Designing a minibinder for the Mth938-like domain-containing protein of a Xanthomonadales bacterium

The binder covers a mostly helical surface of this Mth938-like domain-containing protein, where alanines, a proline and an isoleucine form a nonpolar patch bordered by acidic side chains and glutamines. All structures and binding changes here are computed predictions, not laboratory observations.

Target sequence: MQLVEQYSATQPPIDGIGDDWLSIGGRRWQESVMLAPERVEAWSCRQLDALDPAAFAAAIEIQPEVLLLATGTRLRFPSTALRMELQRQGLGLEVMDHRGAARTYNLLVSEGRRVVALFLIEPTDSRQ

Starting binder: SESEEERRRKEKRSWRIVIVSFPVADRKGVETKDELLSALKKNFEEVGLGNNPDLYEFVDENAEEIFKAYLEFRREARQ

Structure prediction before any mutation:
Amino acid sequence: MQLVEQYSATQPPIDGIGDDWLSIGGRRWQESVMLAPERVEAWSCRQLDALDPAAFAAAIEIQPEVLLLATGTRLRFPSTALRMELQRQGLGLEVMDHRGAARTYNLLVSEGRRVVALFLIEPTDSRQ
Amino acid sequence: SESEEERRRKEKRSWRIVIVSFPVADRKGVETKDELLSALKKNFEEVGLGNNPDLYEFVDENAEEIFKAYLEFRREARQ
Repeated sequence: MQLVEQYSATQPPIDGIGDDWLSIGGRRWQESVMLAPERVEAWSCRQLDALDPAAFAAAIEIQPEVLLLATGTRLRFPSTALRMELQRQGLGLEVMDHRGAARTYNLLVSEGRRVVALFLIEPTDSRQ
Repeated sequence: SESEEERRRKEKRSWRIVIVSFPVADRKGVETKDELLSALKKNFEEVGLGNNPDLYEFVDENAEEIFKAYLEFRREARQ
């Protein structure tokens, strides 16, 4: 079952962030999450190395003004092959560490921009 | 007019969603049209698009064209 949080008129801001979690709308997420217009939902990607173009299908369906990928506590880049494929599909992917992505997301949301932010939150040992 | 423009935009979006799924299908060893359709629909569920009936209809209605595009993708990727 896919966990989805619905929001009424605007995207809520991120109100907390740690090394392996973020909080939005008063709810903490400890696994990868997509923040999107009117919804927040679990995101399928659990590791950067396993990231496929298919993981962006929901973003393609939403058609955001800005697409952010938060790759963790430190900036990491997805593969060249992935970046090339997304570029071929017309997706302008902005890659940041998760704190930079949170600040950028909150700024863009406060400006009324339609934003999708994909936060990669890699599981801890408790996910085995 | 608006209906036609919206239909064209939906079709283009559906194509993009299908195309970004080709690398996963190729990595899983998909060889046939029926295998491809099954793999695409499974991926839709995995990426949160499982409740999008228009997307499933698009795949069923365009199966031959999608499979031809997949074969072209594979040909190019294996050069």

Initially, the binder's first helix lays Arg13, Arg16, Ile17 and Val20 against target Ile60, while its loop residue Leu49 covers target Ala57, Ala58 and Glu61. Each variant makes substitutions in the incumbent, the best binder so far, and is compared with it.

1. Problem: Is E46L predicted to harm or help the complex? Solution: Harm it. Glu46, in the binder's second helix, has no stable target contact, yet with leucine the binder cannot be placed reliably. The contacts do not explain the loss.

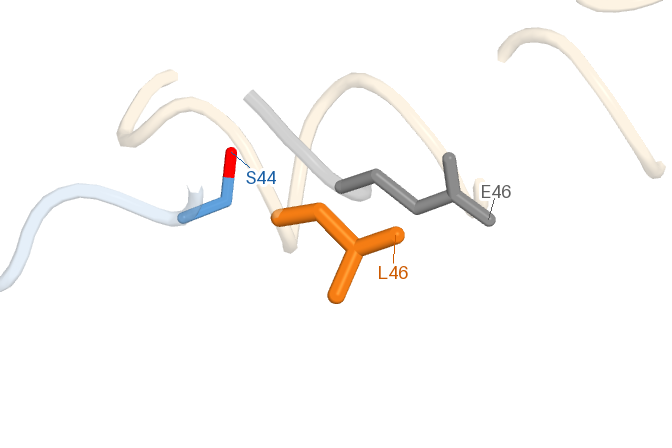
E46L near target Ser44, with the old side chain gray, the new one orange and target residues blue. Here and below, any dashes link polar atoms that lie close in one sampled model; the discussion ignores those that don't recur across predictions.

2. Problem: What is the predicted effect of R16K on binding? Solution: Positive. Like arginine, binder Lys16 touches target Ile60 and hydrogen-bonds to the Gln89 backbone, but it also rests against Gln89. The slimmer cation may fit better, and it is kept.

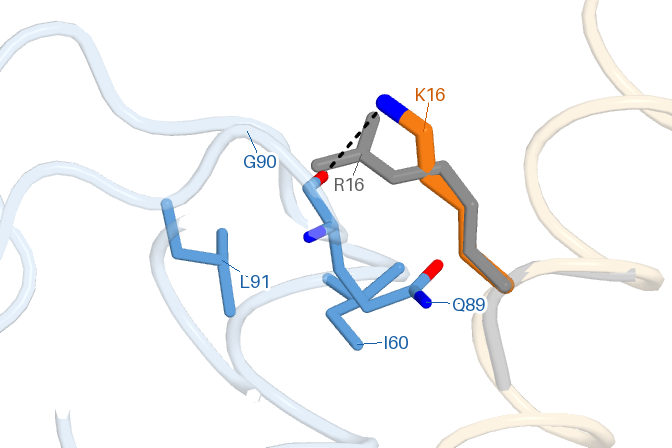
R16K with target Ile60, Gln89, Gly90 and Leu91.

3. Problem: Does K16E+E46A give the target a stronger predicted partner than the incumbent? Solution: No, a far weaker one, with no dependable binding geometry. Binder Glu16 replaces the lysine serving target Ile60 and Gln89, and the acidic surface may repel it. Losing binder Glu46 could also contribute.

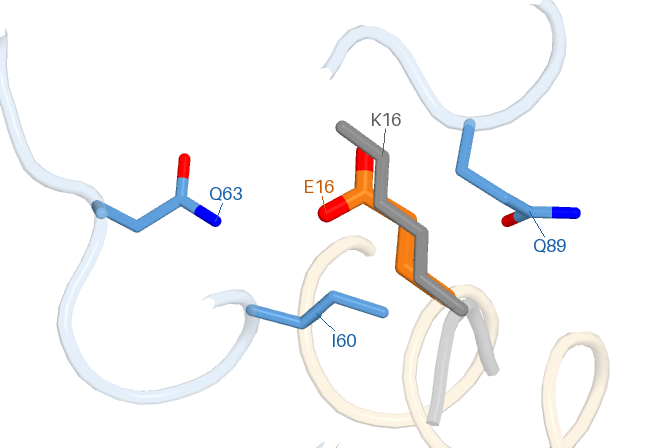
K16E with target Ile60, Gln63 and Gln89.

4. Problem: Is the L49W variant expected to bind worse? Solution: Yes, far worse. Binder Leu49 lies across target Ala57, Ala58 and Glu61, whereas tryptophan leaves the docking uncertain. Its rings are probably too bulky for this spot.

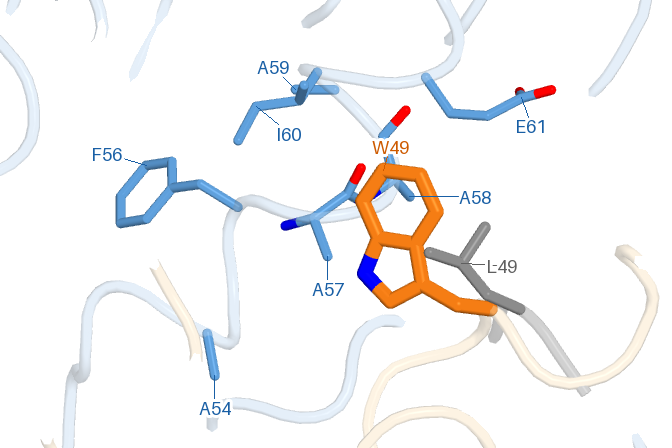
L49W, overlaid on the earlier pose, with target Ala57, Ala58, Glu61 and their neighbours.

5. Problem: Is R13E+E46S harmful or helpful to the modelled complex? Solution: Very harmful. Binder Arg13 meets target Ile60, Glu61 and Gln63, and the variant finds no convincing fit. Repulsion from target Glu61 is plausible, but the loss of binder Glu46 again clouds the cause.

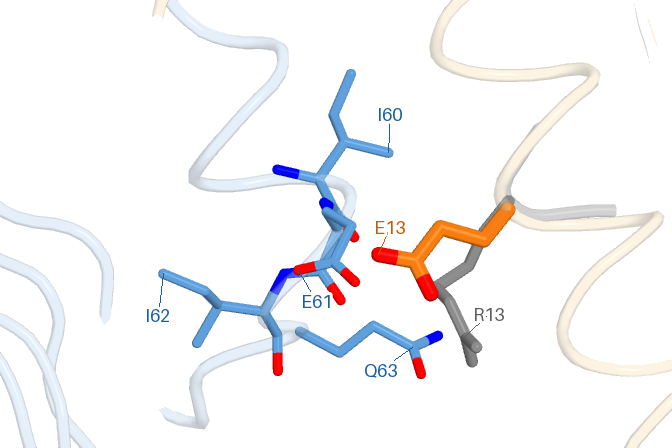
R13E, overlaid on the earlier pose, with target Ile60, Glu61 and Gln63.

6. Problem: What is the computed effect of P23M+R27M on binding? Solution: Strongly negative, with no reliable placement. In the binder's first helix, Pro23 only grazes target Pro53, while Arg27 forms a salt bridge with target Asp52. Methionine cannot supply that charge, a likely but unisolated cause.

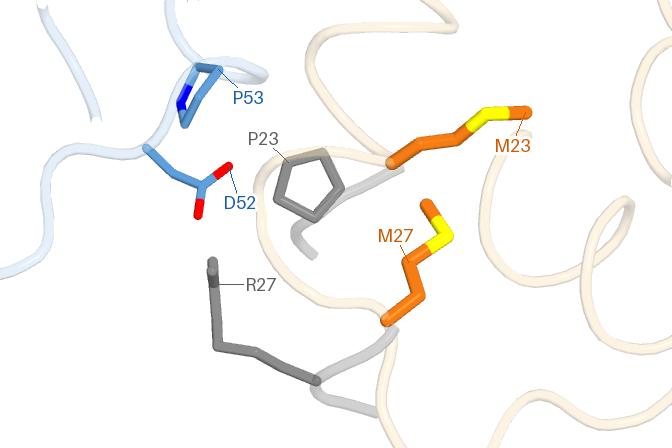
P23M+R27M, overlaid on the earlier pose, with target Asp52 and Pro53.

7. Problem: Does S14N+P23S make a stronger predicted partner? Solution: Yes, and both substitutions carry forward. Binder position 14 makes no lasting contact either way, while Ser23 brushes target Asp52 as well as Pro53. Replacing proline may relax the helix, though neither change is tested alone.

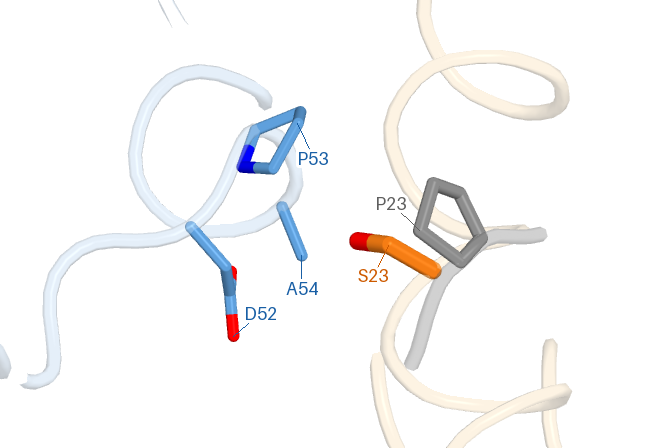
P23S with target Asp52, Pro53 and Ala54.

8. Problem: Is R13A+N52Q expected to bind worse? Solution: Yes, much worse. Binder Ala13 still reaches target Gln63 but loses Ile60 and Glu61, although binder Ile17 gains target Ala57. Binder loop position 52 skims target Glu61 before and after, so losing the long, positive arginine is the likelier cause.

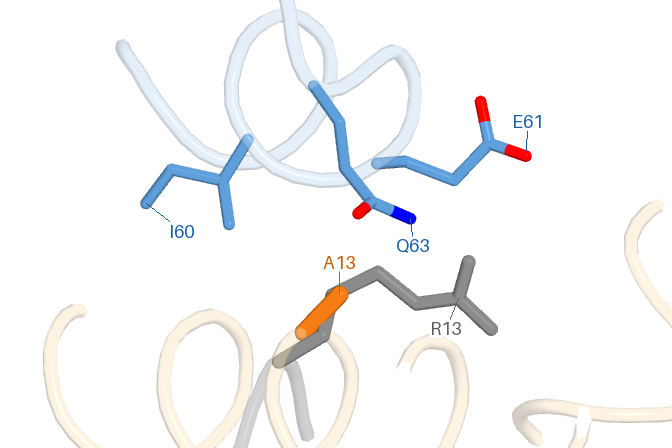
R13A with target Ile60, Glu61 and Gln63.

9. Problem: Is K28M predicted to harm or help? Solution: Neither, so the incumbent stays. Neither side chain at this first-helix position engages the target steadily, which probably makes the charge dispensable.

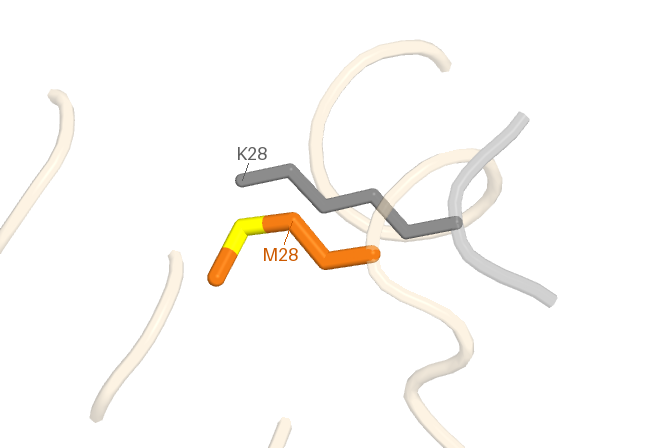
K28M, with no target residue near enough to draw.

10. Problem: How does V24P affect predicted binding? Solution: Negatively. Both side chains touch target Ala54, and binder Val20 even gains contact with target Gln89. The cost may instead lie in the first helix, since proline lacks a backbone hydrogen-bond donor.

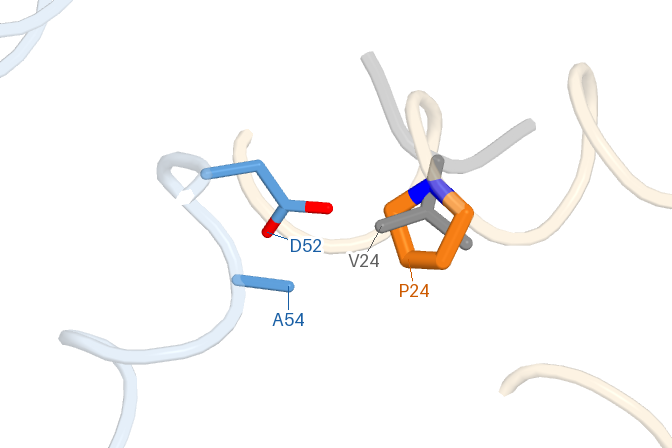
V24P with target Asp52 and Ala54.

11. Problem: Does K68A give the target a stronger modelled partner? Solution: No, an equivalent one, which is not kept. Position 68, in the binder's third helix, has no persistent target contact as lysine or alanine.

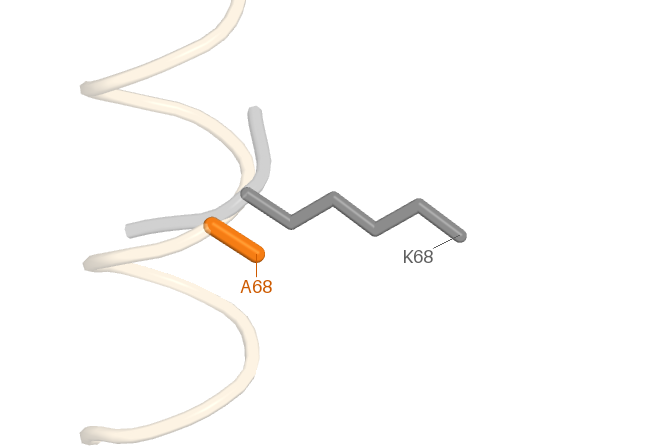
K68A, with no target residue near enough to draw.

12. Problem: Is the R27Q variant predicted to bind worse? Solution: Yes, far worse. Neutral glutamine cannot reproduce the salt bridge from binder Arg27 to target Asp52, and no trustworthy complex emerges. This single substitution suggests that polarity without charge is insufficient here.

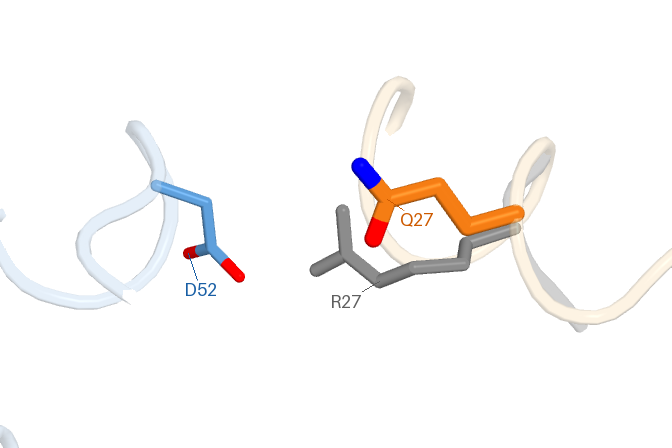
R27Q, overlaid on the earlier pose, with target Asp52.

13. Problem: Is R27K+E76R harmful or helpful to the computed complex? Solution: Helpful, and both substitutions are kept. Binder Lys27 preserves the salt bridge to target Asp52. Third-helix position 76, previously without steady contact, now brings arginine near target Arg88, a normally unfavorable pairing. The contacts leave the gain unexplained.

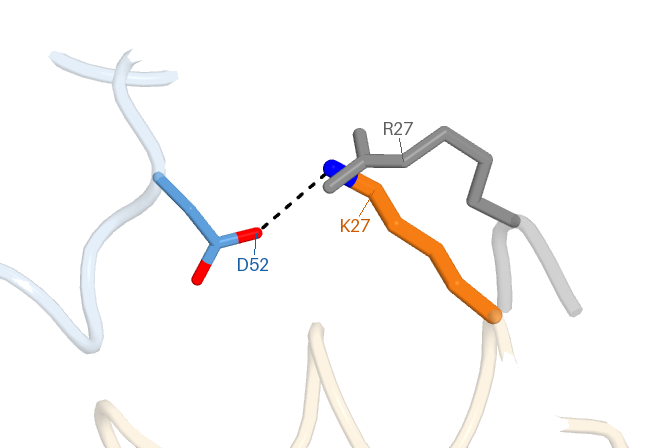
R27K with target Asp52.

14. Problem: What is the predicted effect of I19N+V47W on binding? Solution: Negative. Binder position 19 stays against target Gln89. In the second helix, Val47 lightly touches target Ala54, Ala57 and Ala58, while tryptophan presses on the first two. Crowding is possible, but this pair alone cannot assign blame.

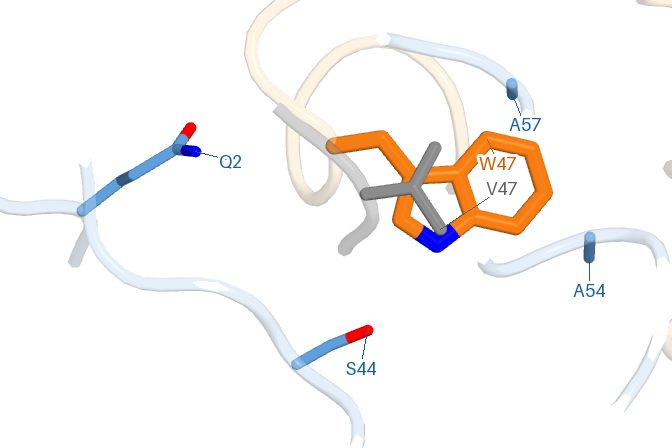
V47W with target Gln2, Ser44, Ala54 and Ala57.

15. Problem: Does E6G yield a stronger predicted partner? Solution: No, a comparable one, and the incumbent stands. Early in the binder's first helix, neither glutamate nor glycine holds on to the target.

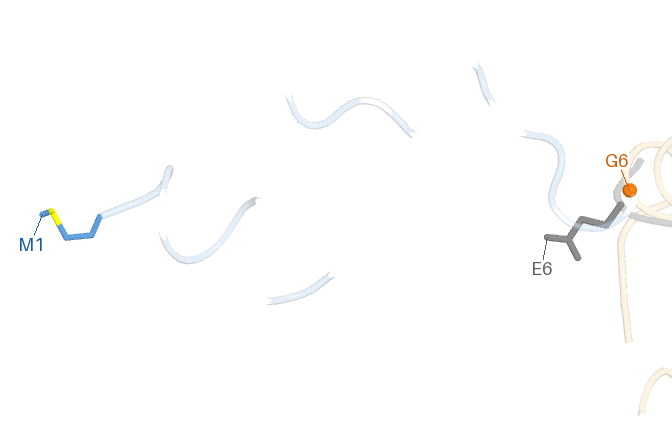
E6G with target Met1.

16. Problem: Is I19N alone expected to bind worse? Solution: No, better, and it is adopted. Binder Asn19 keeps isoleucine's contact with target Gln89 and adds a hydrogen bond, a plausible source of the gain. Binder Lys16 also settles against that glutamine again. This result implicates V47W in variant 14.

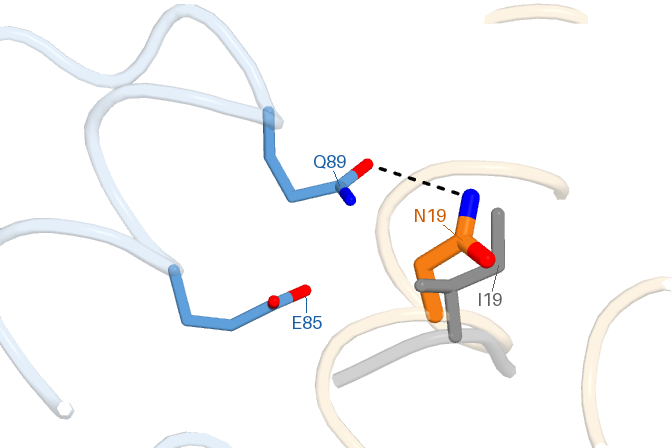
I19N with target Glu85 and Gln89.

17. Problem: Is N43T predicted to harm or help the complex? Solution: Help it, so threonine is kept. Either side chain at this second-helix position only grazes target Ala54, and binder Val24 loses its contact with that alanine. The contacts offer no clear reason for the improvement.

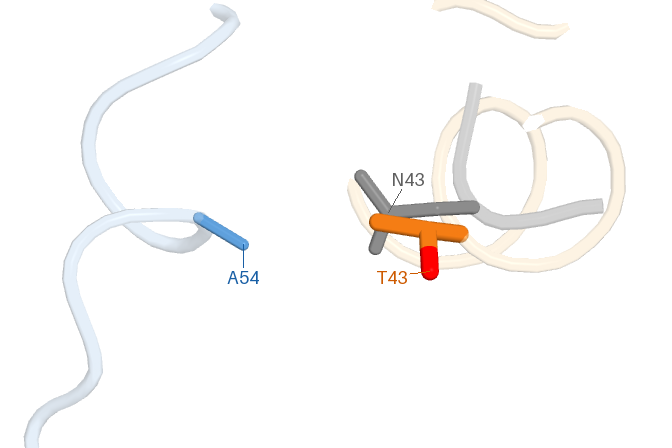
N43T with target Ala54.

The best design is variant 17, which carries S14N+R16K+I19N+P23S+R27K+N43T+E76R. It has a confidently modelled interface and is predicted to bind far better than the start.

Final binder: SESEEERRRKEKRNWKIVNVSFSVADKKGVETKDELLSALKKTFEEVGLGNNPDLYEFVDENAEEIFKAYLEFRRRARQ

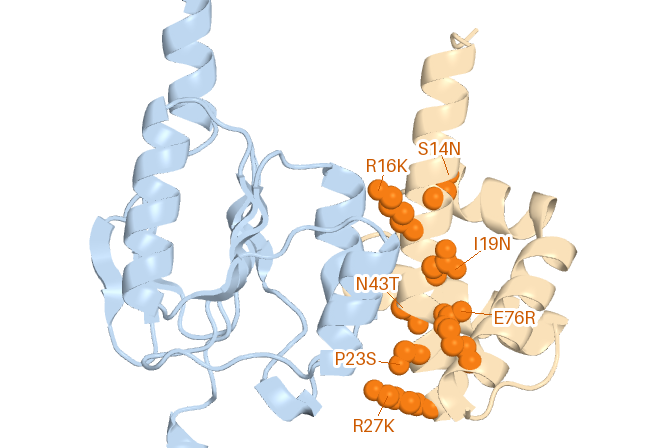
The final complex, with the target pale blue, the binder pale orange and side chains that differ from the start as orange spheres.

The predictions favor a binder with moderately sized nonpolar side chains at the centre of its interface. Binder Ile17 covers target Ile60 and Glu61, and binder Leu49 covers target Ala57, Ala58 and Glu61. Binder Val20 sits among target Pro53, Ala54, Ala57 and Ile60, with a backbone hydrogen bond to Ala54.

Around this centre, they favor long, positive side chains on the binder: Arg13 beside target Glu61, Lys16 against target Ile60, and lysine or arginine at position 27 for target Asp52. Small polar residues complete the rim, with binder Asn19 hydrogen-bonding to target Gln89 and, in the final model, binder Ser23 to target Asp52.

They disfavor variants that lose the positive charge at binder positions 13, 16 or 27, place tryptophan at 47 or 49, or put proline at 24. Binder Glu46 also seems worth keeping, since every variant that replaces it fares worse despite its lack of stable target contact.